# Replacements in a nanobody against a Myxococcus DUF1902 protein

The target is a DUF1902 domain-containing protein from Myxococcus.

Target sequence: MSTPNRSSLVHLSLQRALLGAIPSRLRAVTVRFDDTKVHFEAFFDGAIRDEDRETMSEVETELIADFPDDHEISHELIRLDPPALIPKDRAWVYYRQES

Starting nanobody (numbered sequentially, not by an antibody scheme): EVQLLESGGGEVQPGGSLRLSCAASGFTFSDYSMSWYRQAPGKQREWVSYIRRSGRTRYAESVKGRFTISRDNAKNTLYLQMSSLRAEDTAVYYCAKVSTEPVSPDRYITKRVWGQGTLVTVKP

The two are predicted to dock like this:
């Protein structure tokens, strides 16, 4: 079923994929998309561990299920320690409470 | 070389059942999520179900409650048990190996490897 509100589909799909996949060191998840591509960025506090790579790869594979097979789904892991600011020129899907 | 071979398709009456199998080789089967897709004539290929290496499953809304995905890691085989079949389930069903592959340090992209498909026909 085609949706005219693609932004809502992308956001809800990624939020669903993140359920149970958010470790305390994950600061934020942002997303960019077009008609055939979805790319998310996961920002981490501290060194990125092998378990983080595995978890975010599982998030990507869950995200795949909500899009046709002509879509390119990708992600990037980024270390960005506080007090560095999460880039504001992206759509935020998840943001950790920071004090 | 990754190979996926589907079997178990055929003709069935509405309300009937079929069990599809996918024999996998050329990779460590237990390390990967596996999926079923289907393609009806004249339509885009659509996702049906996946099973993670952990055993966690998910289903497209159109098949939830009627289809069951499972895997036997000892036999390198993926299954799809289909029940309460409807005419709209008529399609070629594809097994797929789904992975994320690095394209640079800490950047990943989805890759799918497809089987050849098995035809399921549900009589009107």
């Amino acid at each position: 079923m085609s949706t005219p509100n693609r932004s809502s589909l992308v956001h809800l799909s990624l939020q669903r994929a993140l359920l149970g996949a958010i470790p305390s060191r994950l600061r934020a998840v942002t997303v960019r998309f077009d008609d055939t591509k979805v790319h998310f960025e996961a920002f981490f506090d501290g060194a990125i561990r092998d378990e983080d790579r595995e978890t975010m790869s599982e998030v990507e594979t869950e995200l795949i299920a909500d899009f046709p097979d002509d879509h390119e789904i990708s992600h990037e892991l980024i270390r960005l320690d506080p007090p560095a600011l999460i880039p504001k020129d992206r759509a935020w899907v998840y943001y950790r409470q920071e004090s | 070389e990754v190979q996926l071979l589907e079997s178990g398709g055929g003709e069935v009456q509405p309300g009937g059942s079929l069990r599809l199998s996918c024999a996998a080789s050329g990779f460590t089967f237990s390390d990967y999520s596996m999926s079923w897709y289907r393609q009806a004539p004249g339509k885009q290929r659509e996702w049906v179900s996946y099973i993670r290496r952990s055993g966690r499953t998910r289903y497209a809304e159109s098949v939830k409650g009627r289809f069951t995905i499972s895997r036997d890691n000892a036999k390198n085989t993926l299954y799809l048990q289909m029940s309460s079949l409807r005419a709209e389930d008529t399609a070629v069903y594809y097994c797929a190996k789904v992975s994320t592959e690095p394209v640079s340090p800490d950047r990943y992209i989805t890759k799918r490897v497809w089987g050849q498909g098995t035809l399921v026909t549900v009589k009107p």

All structures and binding effects here come from computation, not measurement.

## T100K

Lysine at CDR3 position 100 is predicted to leave binding about the same. The threonine hydrogen-bonds to target S57 and lies against S57 and E60. Lysine stays on that stretch of helix but bonds to target T61 instead, apparently an even trade. The starting design remains the current lead.

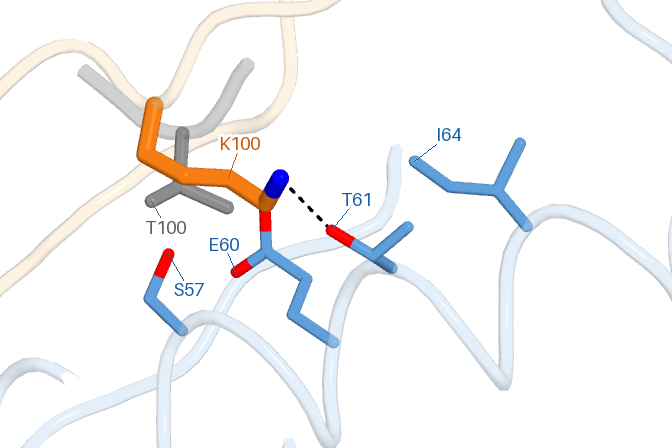
T100K, with the old side chain in gray, the new one in orange, and target S57, E60, T61 and I64 in blue. Throughout, dashed lines are the polar contacts of just the one model drawn; the description keeps to bonds found in a majority of the models.

## R56K

This CDR2 replacement makes no real difference to predicted binding and is not kept. Arginine forms a salt bridge with target E62, which lysine only grazes, so that bridge seems dispensable.

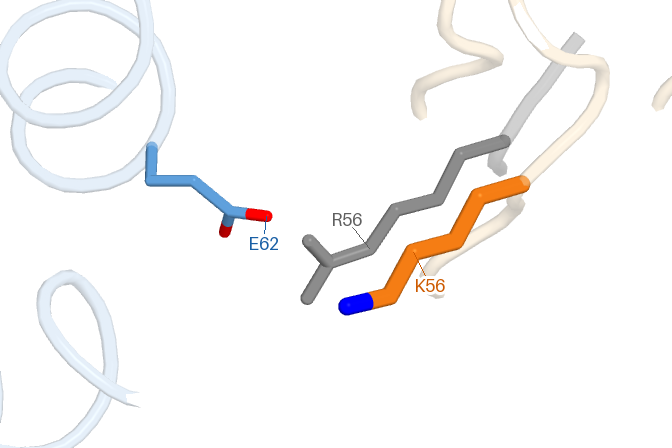
R56K beside target E62.

## R53N

Asparagine at the binder's CDR2 position 53 is expected neither to help nor to hurt. The arginine pairs with target E54 and E58, whereas asparagine finds no lasting partner. The contacts do not explain why this loss is tolerated, and the current lead stands.

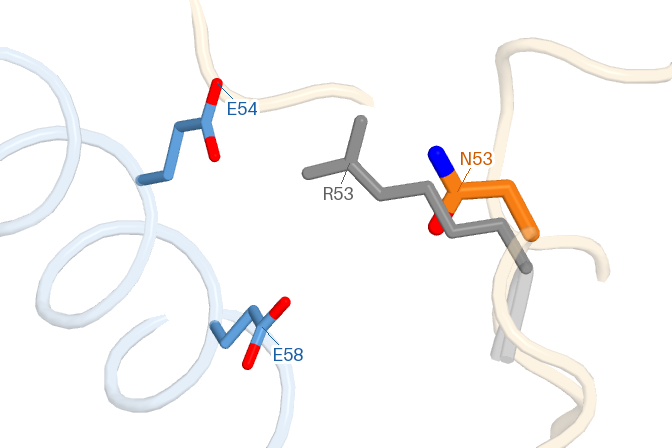
R53N near target E54 and E58.

## R53Y

With tyrosine at the same position, the variant is predicted to bind about as well as the current lead. It gives up the salt bridges but rests against target E54 and hydrogen-bonds to it. In this pose a positive charge here appears optional, though arginine stays.

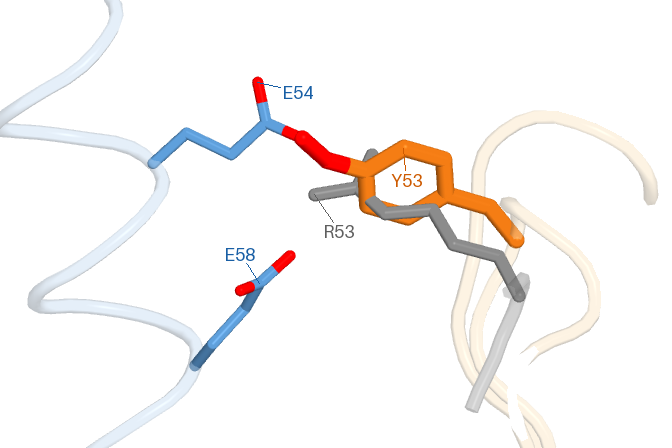
R53Y with target E54 and E58.

## S33R

Predicted binding holds steady with this CDR1 replacement. Serine hardly reaches target T61, while arginine lies against it and forms a salt bridge with target E62. The cost of desolvating and ordering a long charged side chain may cancel the gain, and serine is retained.

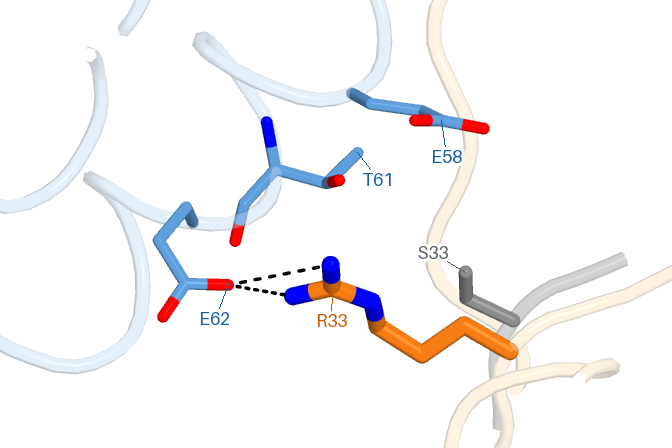
S33R alongside target E58, T61 and E62.

## Y108F

Removing this CDR3 hydroxyl has little predicted effect, so tyrosine stays. Phenylalanine preserves the packing and main-chain hydrogen bond with target H75 and also touches target R53 and L77. The hydroxyl seems to contribute little here.

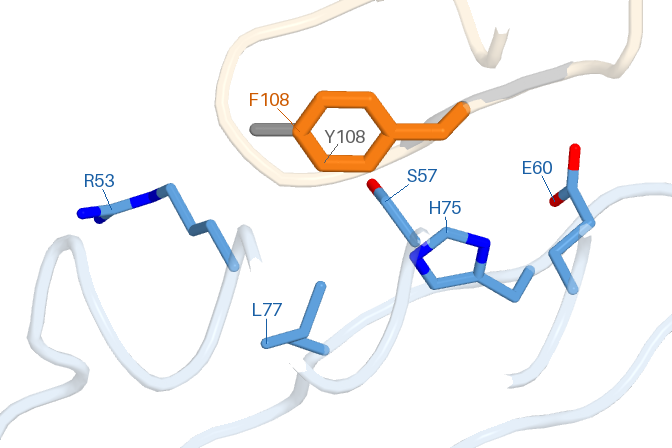
Y108F among target R53, S57, E60, H75 and L77.

## T110P

Proline at CDR3 position 110 is predicted to boost binding, and this variant becomes the current lead. Threonine hydrogen-bonds to target E60 and the backbone of I73, and touches I64. Proline, with neither a hydroxyl nor a backbone NH, gives these up and sits against target H75.

The nanobody also shifts. Its Y32 and S33 now engage target E54, while salt bridges from binder R45, R52 and R53 to target D69, E58 and E54, respectively, disappear. The gain may belong to the new pose as a whole, since the local contacts do not account for it.

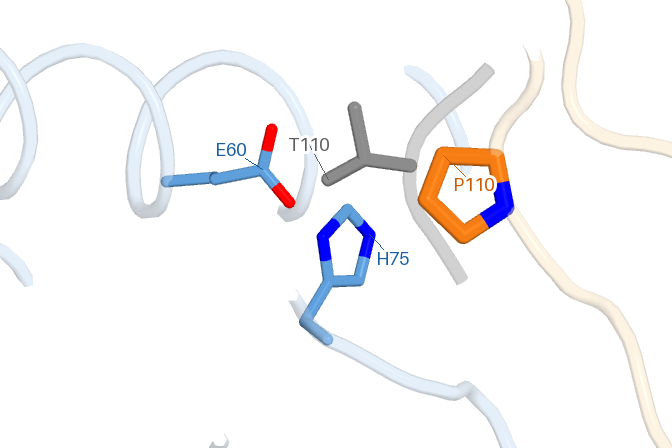
T110P near target E60 and H75, with the old binder superimposed on the new pose.

## S33R on the T110P background

This time S33R is predicted to diminish binding sharply, and it is dropped. In the shifted pose, serine hydrogen-bonds to target E54 and E58. Arginine keeps the backbone bond to E54 but trades the side-chain bonds for ones to target S57 and T61, and binder Y32 loses its contact with E54. A bulky residue that is harmless in the starting pose probably disrupts this closer fit.

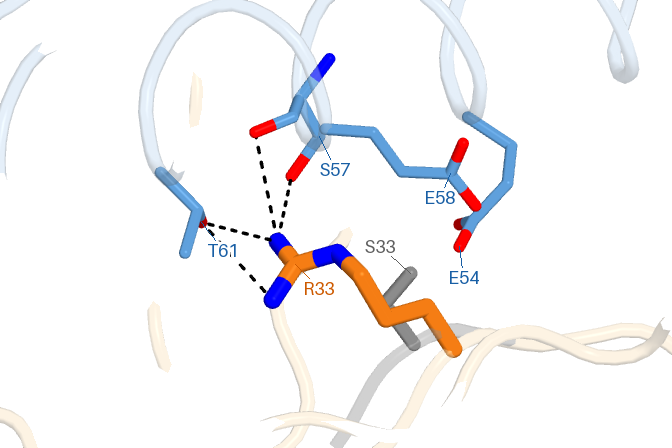
S33R with target E54, S57, E58 and T61.

## R53K

The lysine variant is predicted to bind more weakly, so arginine stays. In the current lead, binder R53 lies along target E54, hydrogen-bonds to T55, and holds E58 through a salt bridge and a backbone hydrogen bond. Lysine merely brushes E58. Charge alone seems insufficient in this pose, where arginine's branched guanidinium can reach several partners.

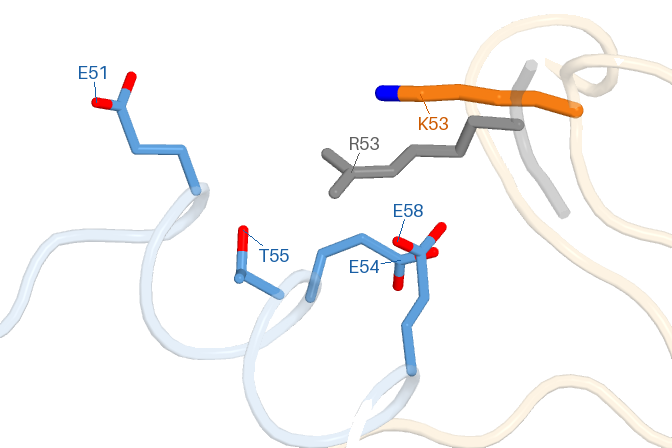
R53K facing target E51, E54, T55 and E58.

## Y108K

This CDR3 replacement is expected to hurt binding badly and is discarded. The tyrosine now nestles against target I48, R53 and L77 and pairs with the backbone of L77. The lysine variant cannot be placed reliably on the target, so its contacts are unknown. Given the earlier tolerance of phenylalanine, losing the ring is a plausible cause, perhaps with repulsion from target R53.

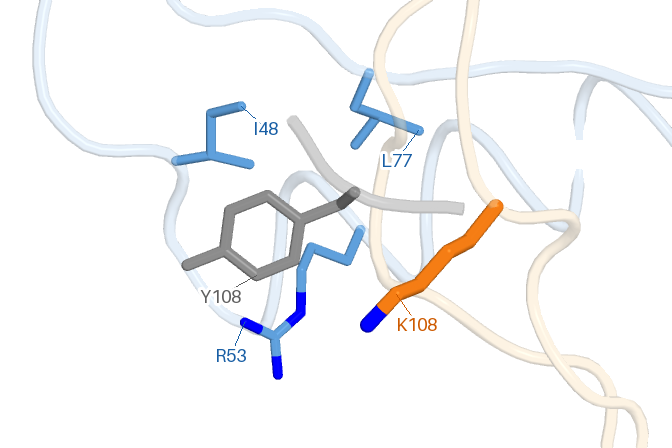
Y108K superimposed on the earlier design's pose, near target I48, R53 and L77.

## R58H

Histidine at CDR2 position 58 is predicted to diminish binding and is not adopted. Arginine forms salt bridges with target E62 and D66 and leans on A65, while histidine offers only a hydrogen bond to E62. Being shorter and mostly neutral, it likely suits this acidic stretch of helix less well.

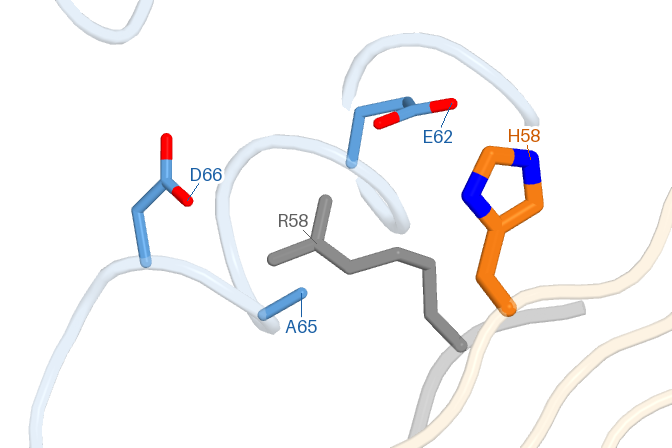
R58H beside target E62, A65 and D66.

## R52L

This CDR2 variant is predicted to bind more tightly, making T110P+R52L the current lead. Leucine preserves arginine's packing against target E58 and E62 without the salt bridge to E62. Binder Y50 and R58 also lose their polar links to E62, while Y50 settles against target A65 and binder R53 against target E58.

Glutamate has a nonpolar stem beneath its charged tip. Leucine may cover those stems at a lower desolvation cost, while easing charge crowding in an arginine-rich loop.

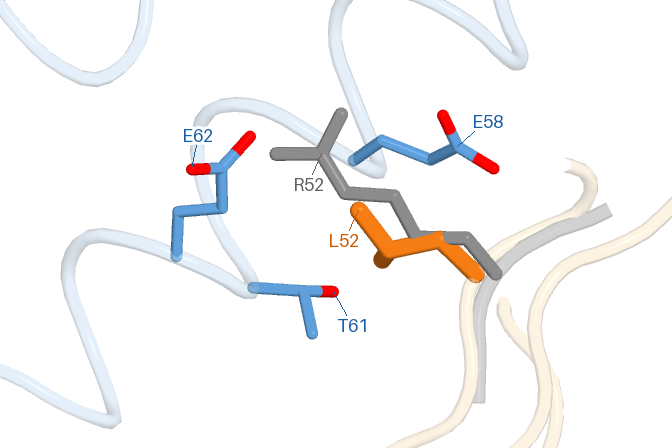
R52L against target E58, T61 and E62.

## S33Y

Tyrosine at position 33 is predicted to bind far more weakly, and serine stays. Serine's hydrogen bonds to target E54 and contact with E58 give way to a ring resting on target T61. The nanobody moves, and its Y32 leaves E54. As with arginine, the likely problem is too much bulk for the pose adopted with P110.

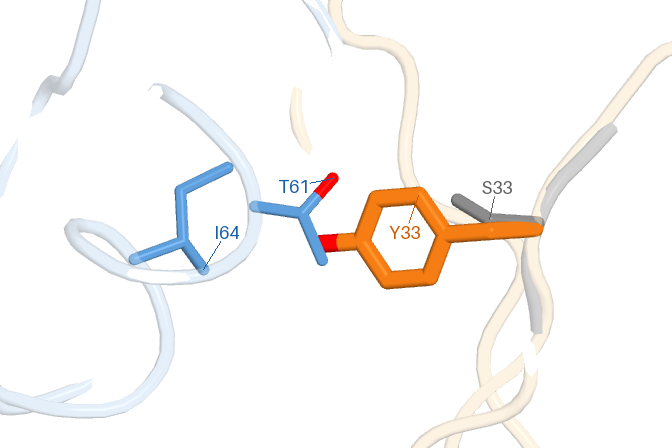
S33Y near target T61 and I64, with the old binder superimposed on the new pose.

## D31E

Lengthening this CDR1 acid leaves predicted binding essentially unchanged. Aspartate and glutamate each only skim target E54, consistent with a peripheral position. The replacement is not carried forward.

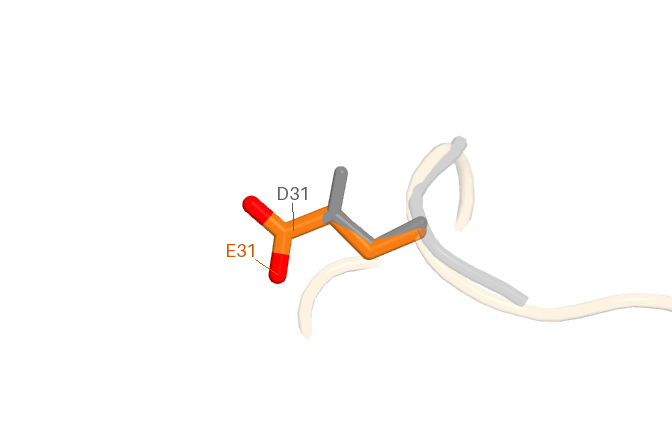
D31E, with no target residue close enough to be drawn.

## R53Y on the T110P+R52L background

Here R53Y is expected to hurt binding greatly and is rejected. Tyrosine still touches target E58, but loses arginine's salt bridge and backbone bond to it, along with the contacts to target E54 and T55. The same replacement is neutral in the starting design, which suggests that the shifted pose depends much more on this arginine.

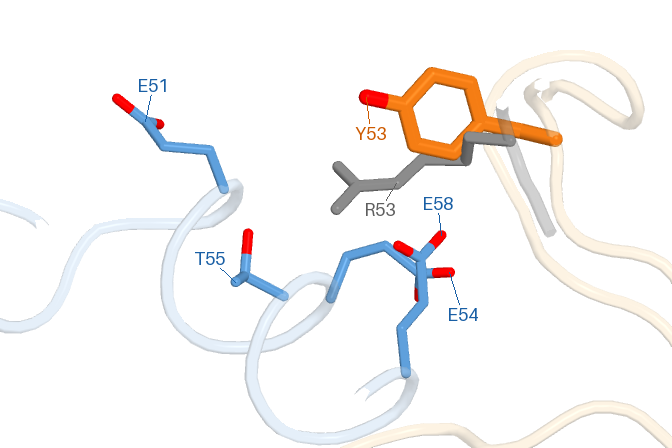
R53Y among target E51, E54, T55 and E58.

## I109V

Trimming this CDR3 side chain is predicted to be neutral, and the current lead stands. Isoleucine makes only glancing contact with target H75 and E76. Valine sits against E76, but binder V98 and T100 lose packing elsewhere, possibly offsetting that contact.

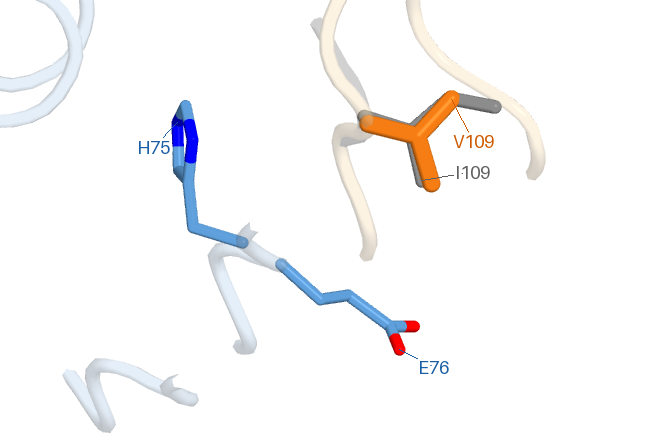
I109V next to target H75 and E76.

## R56Y

This variant is expected to bind much like the current lead and is not kept. The salt bridge to target E62 disappears, and tyrosine makes no persistent contact in its place. Together with R56K, this suggests that binder position 56 carries little weight in either pose.

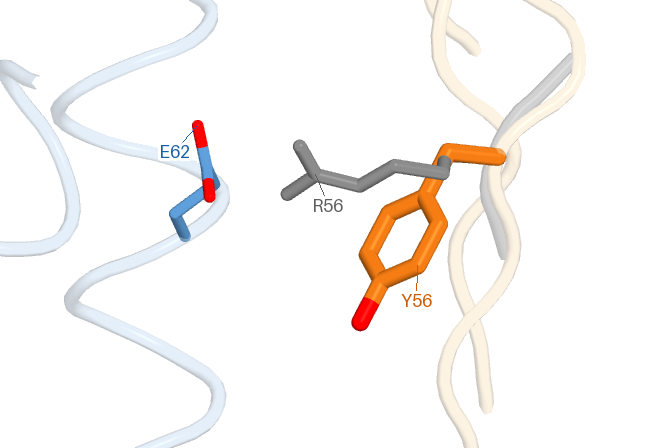
R56Y near target E62.

## P110L

Leucine at position 110 is predicted to boost binding and joins R52L in the current lead. Where proline only rests on target H75, leucine lies against target E60, I64 and I73, and backbone hydrogen bonds to E60 and I73 return.

The pose shifts again and recovers features of the starting interface. Binder R45 pairs with target D69, binder Y50 bonds to target E62, and CDR1 releases target E54. Leucine plausibly combines the backbone NH that threonine offers with a larger nonpolar surface for the target's isoleucines.

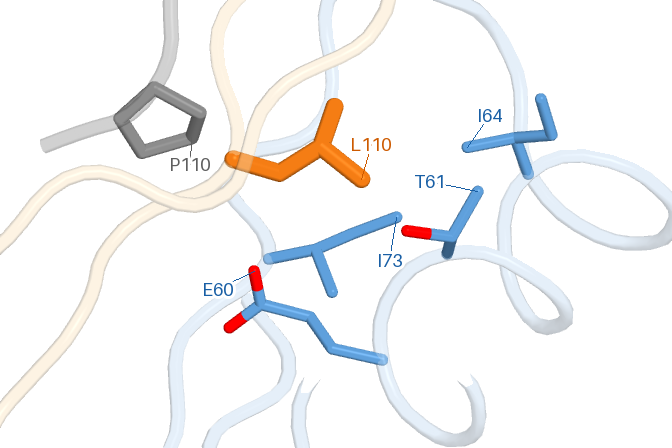
P110L with target E60, T61, I64 and I73, with the old binder superimposed on the new pose.

## What the predictions favor for this target

The best design overall is R52L+T110L, which is predicted to bind far more tightly than the starting nanobody and has a confidently modelled interface.

Final sequence: EVQLLESGGGEVQPGGSLRLSCAASGFTFSDYSMSWYRQAPGKQREWVSYILRSGRTRYAESVKGRFTISRDNAKNTLYLQMSSLRAEDTAVYYCAKVSTEPVSPDRYILKRVWGQGTLVTVKP

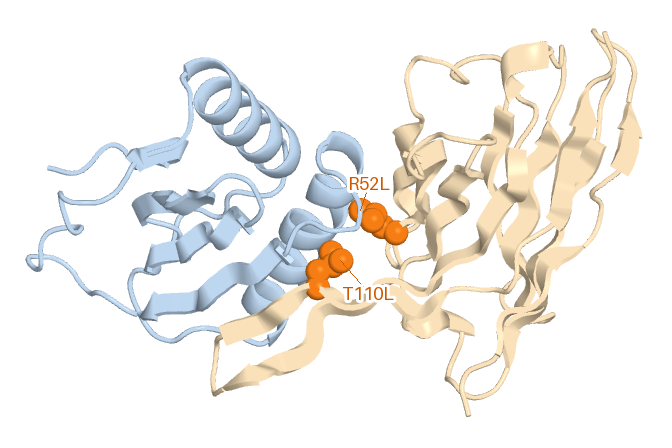
The whole final complex, with the target in pale blue, the binder in pale orange, and the changed side chains L52 and L110 as orange spheres.

The predictions favor a CDR3 that runs along the target's strand, with binder D106, Y108 and L110 pairing backbone to backbone with target L77, H75 and I73. Leucine does best of the residues tried at 110, where it also reaches the helix at target I64. Position 108 appears to need an aromatic ring, and lysine there is best avoided.

Across the target's acidic helix, the models favor nonpolar packing mixed with selected charges. Binder L52 covers target E58, T61 and E62, although its advantage over arginine is isolated only in the proline pose. On either side, binder R53 and R58 pair with target E54 and D66, and no replacement tried improves on them. Binder W47 and Y50 cover target I64, and framework R45 meets target D69, but these positions are untested. Binder positions 31, 56, 100 and 109 tolerate the replacements tried without benefiting.

Adding positive charge at binder position 33 or 100 brings no predicted gain, despite the acidic surface. In the proline pose, the predictions disfavor bulk at 33, lysine or tyrosine at 53, and histidine at 58. Since S33R and R53Y are neutral in one pose and strongly unfavorable in another, a replacement is worth reassessing whenever the binder moves.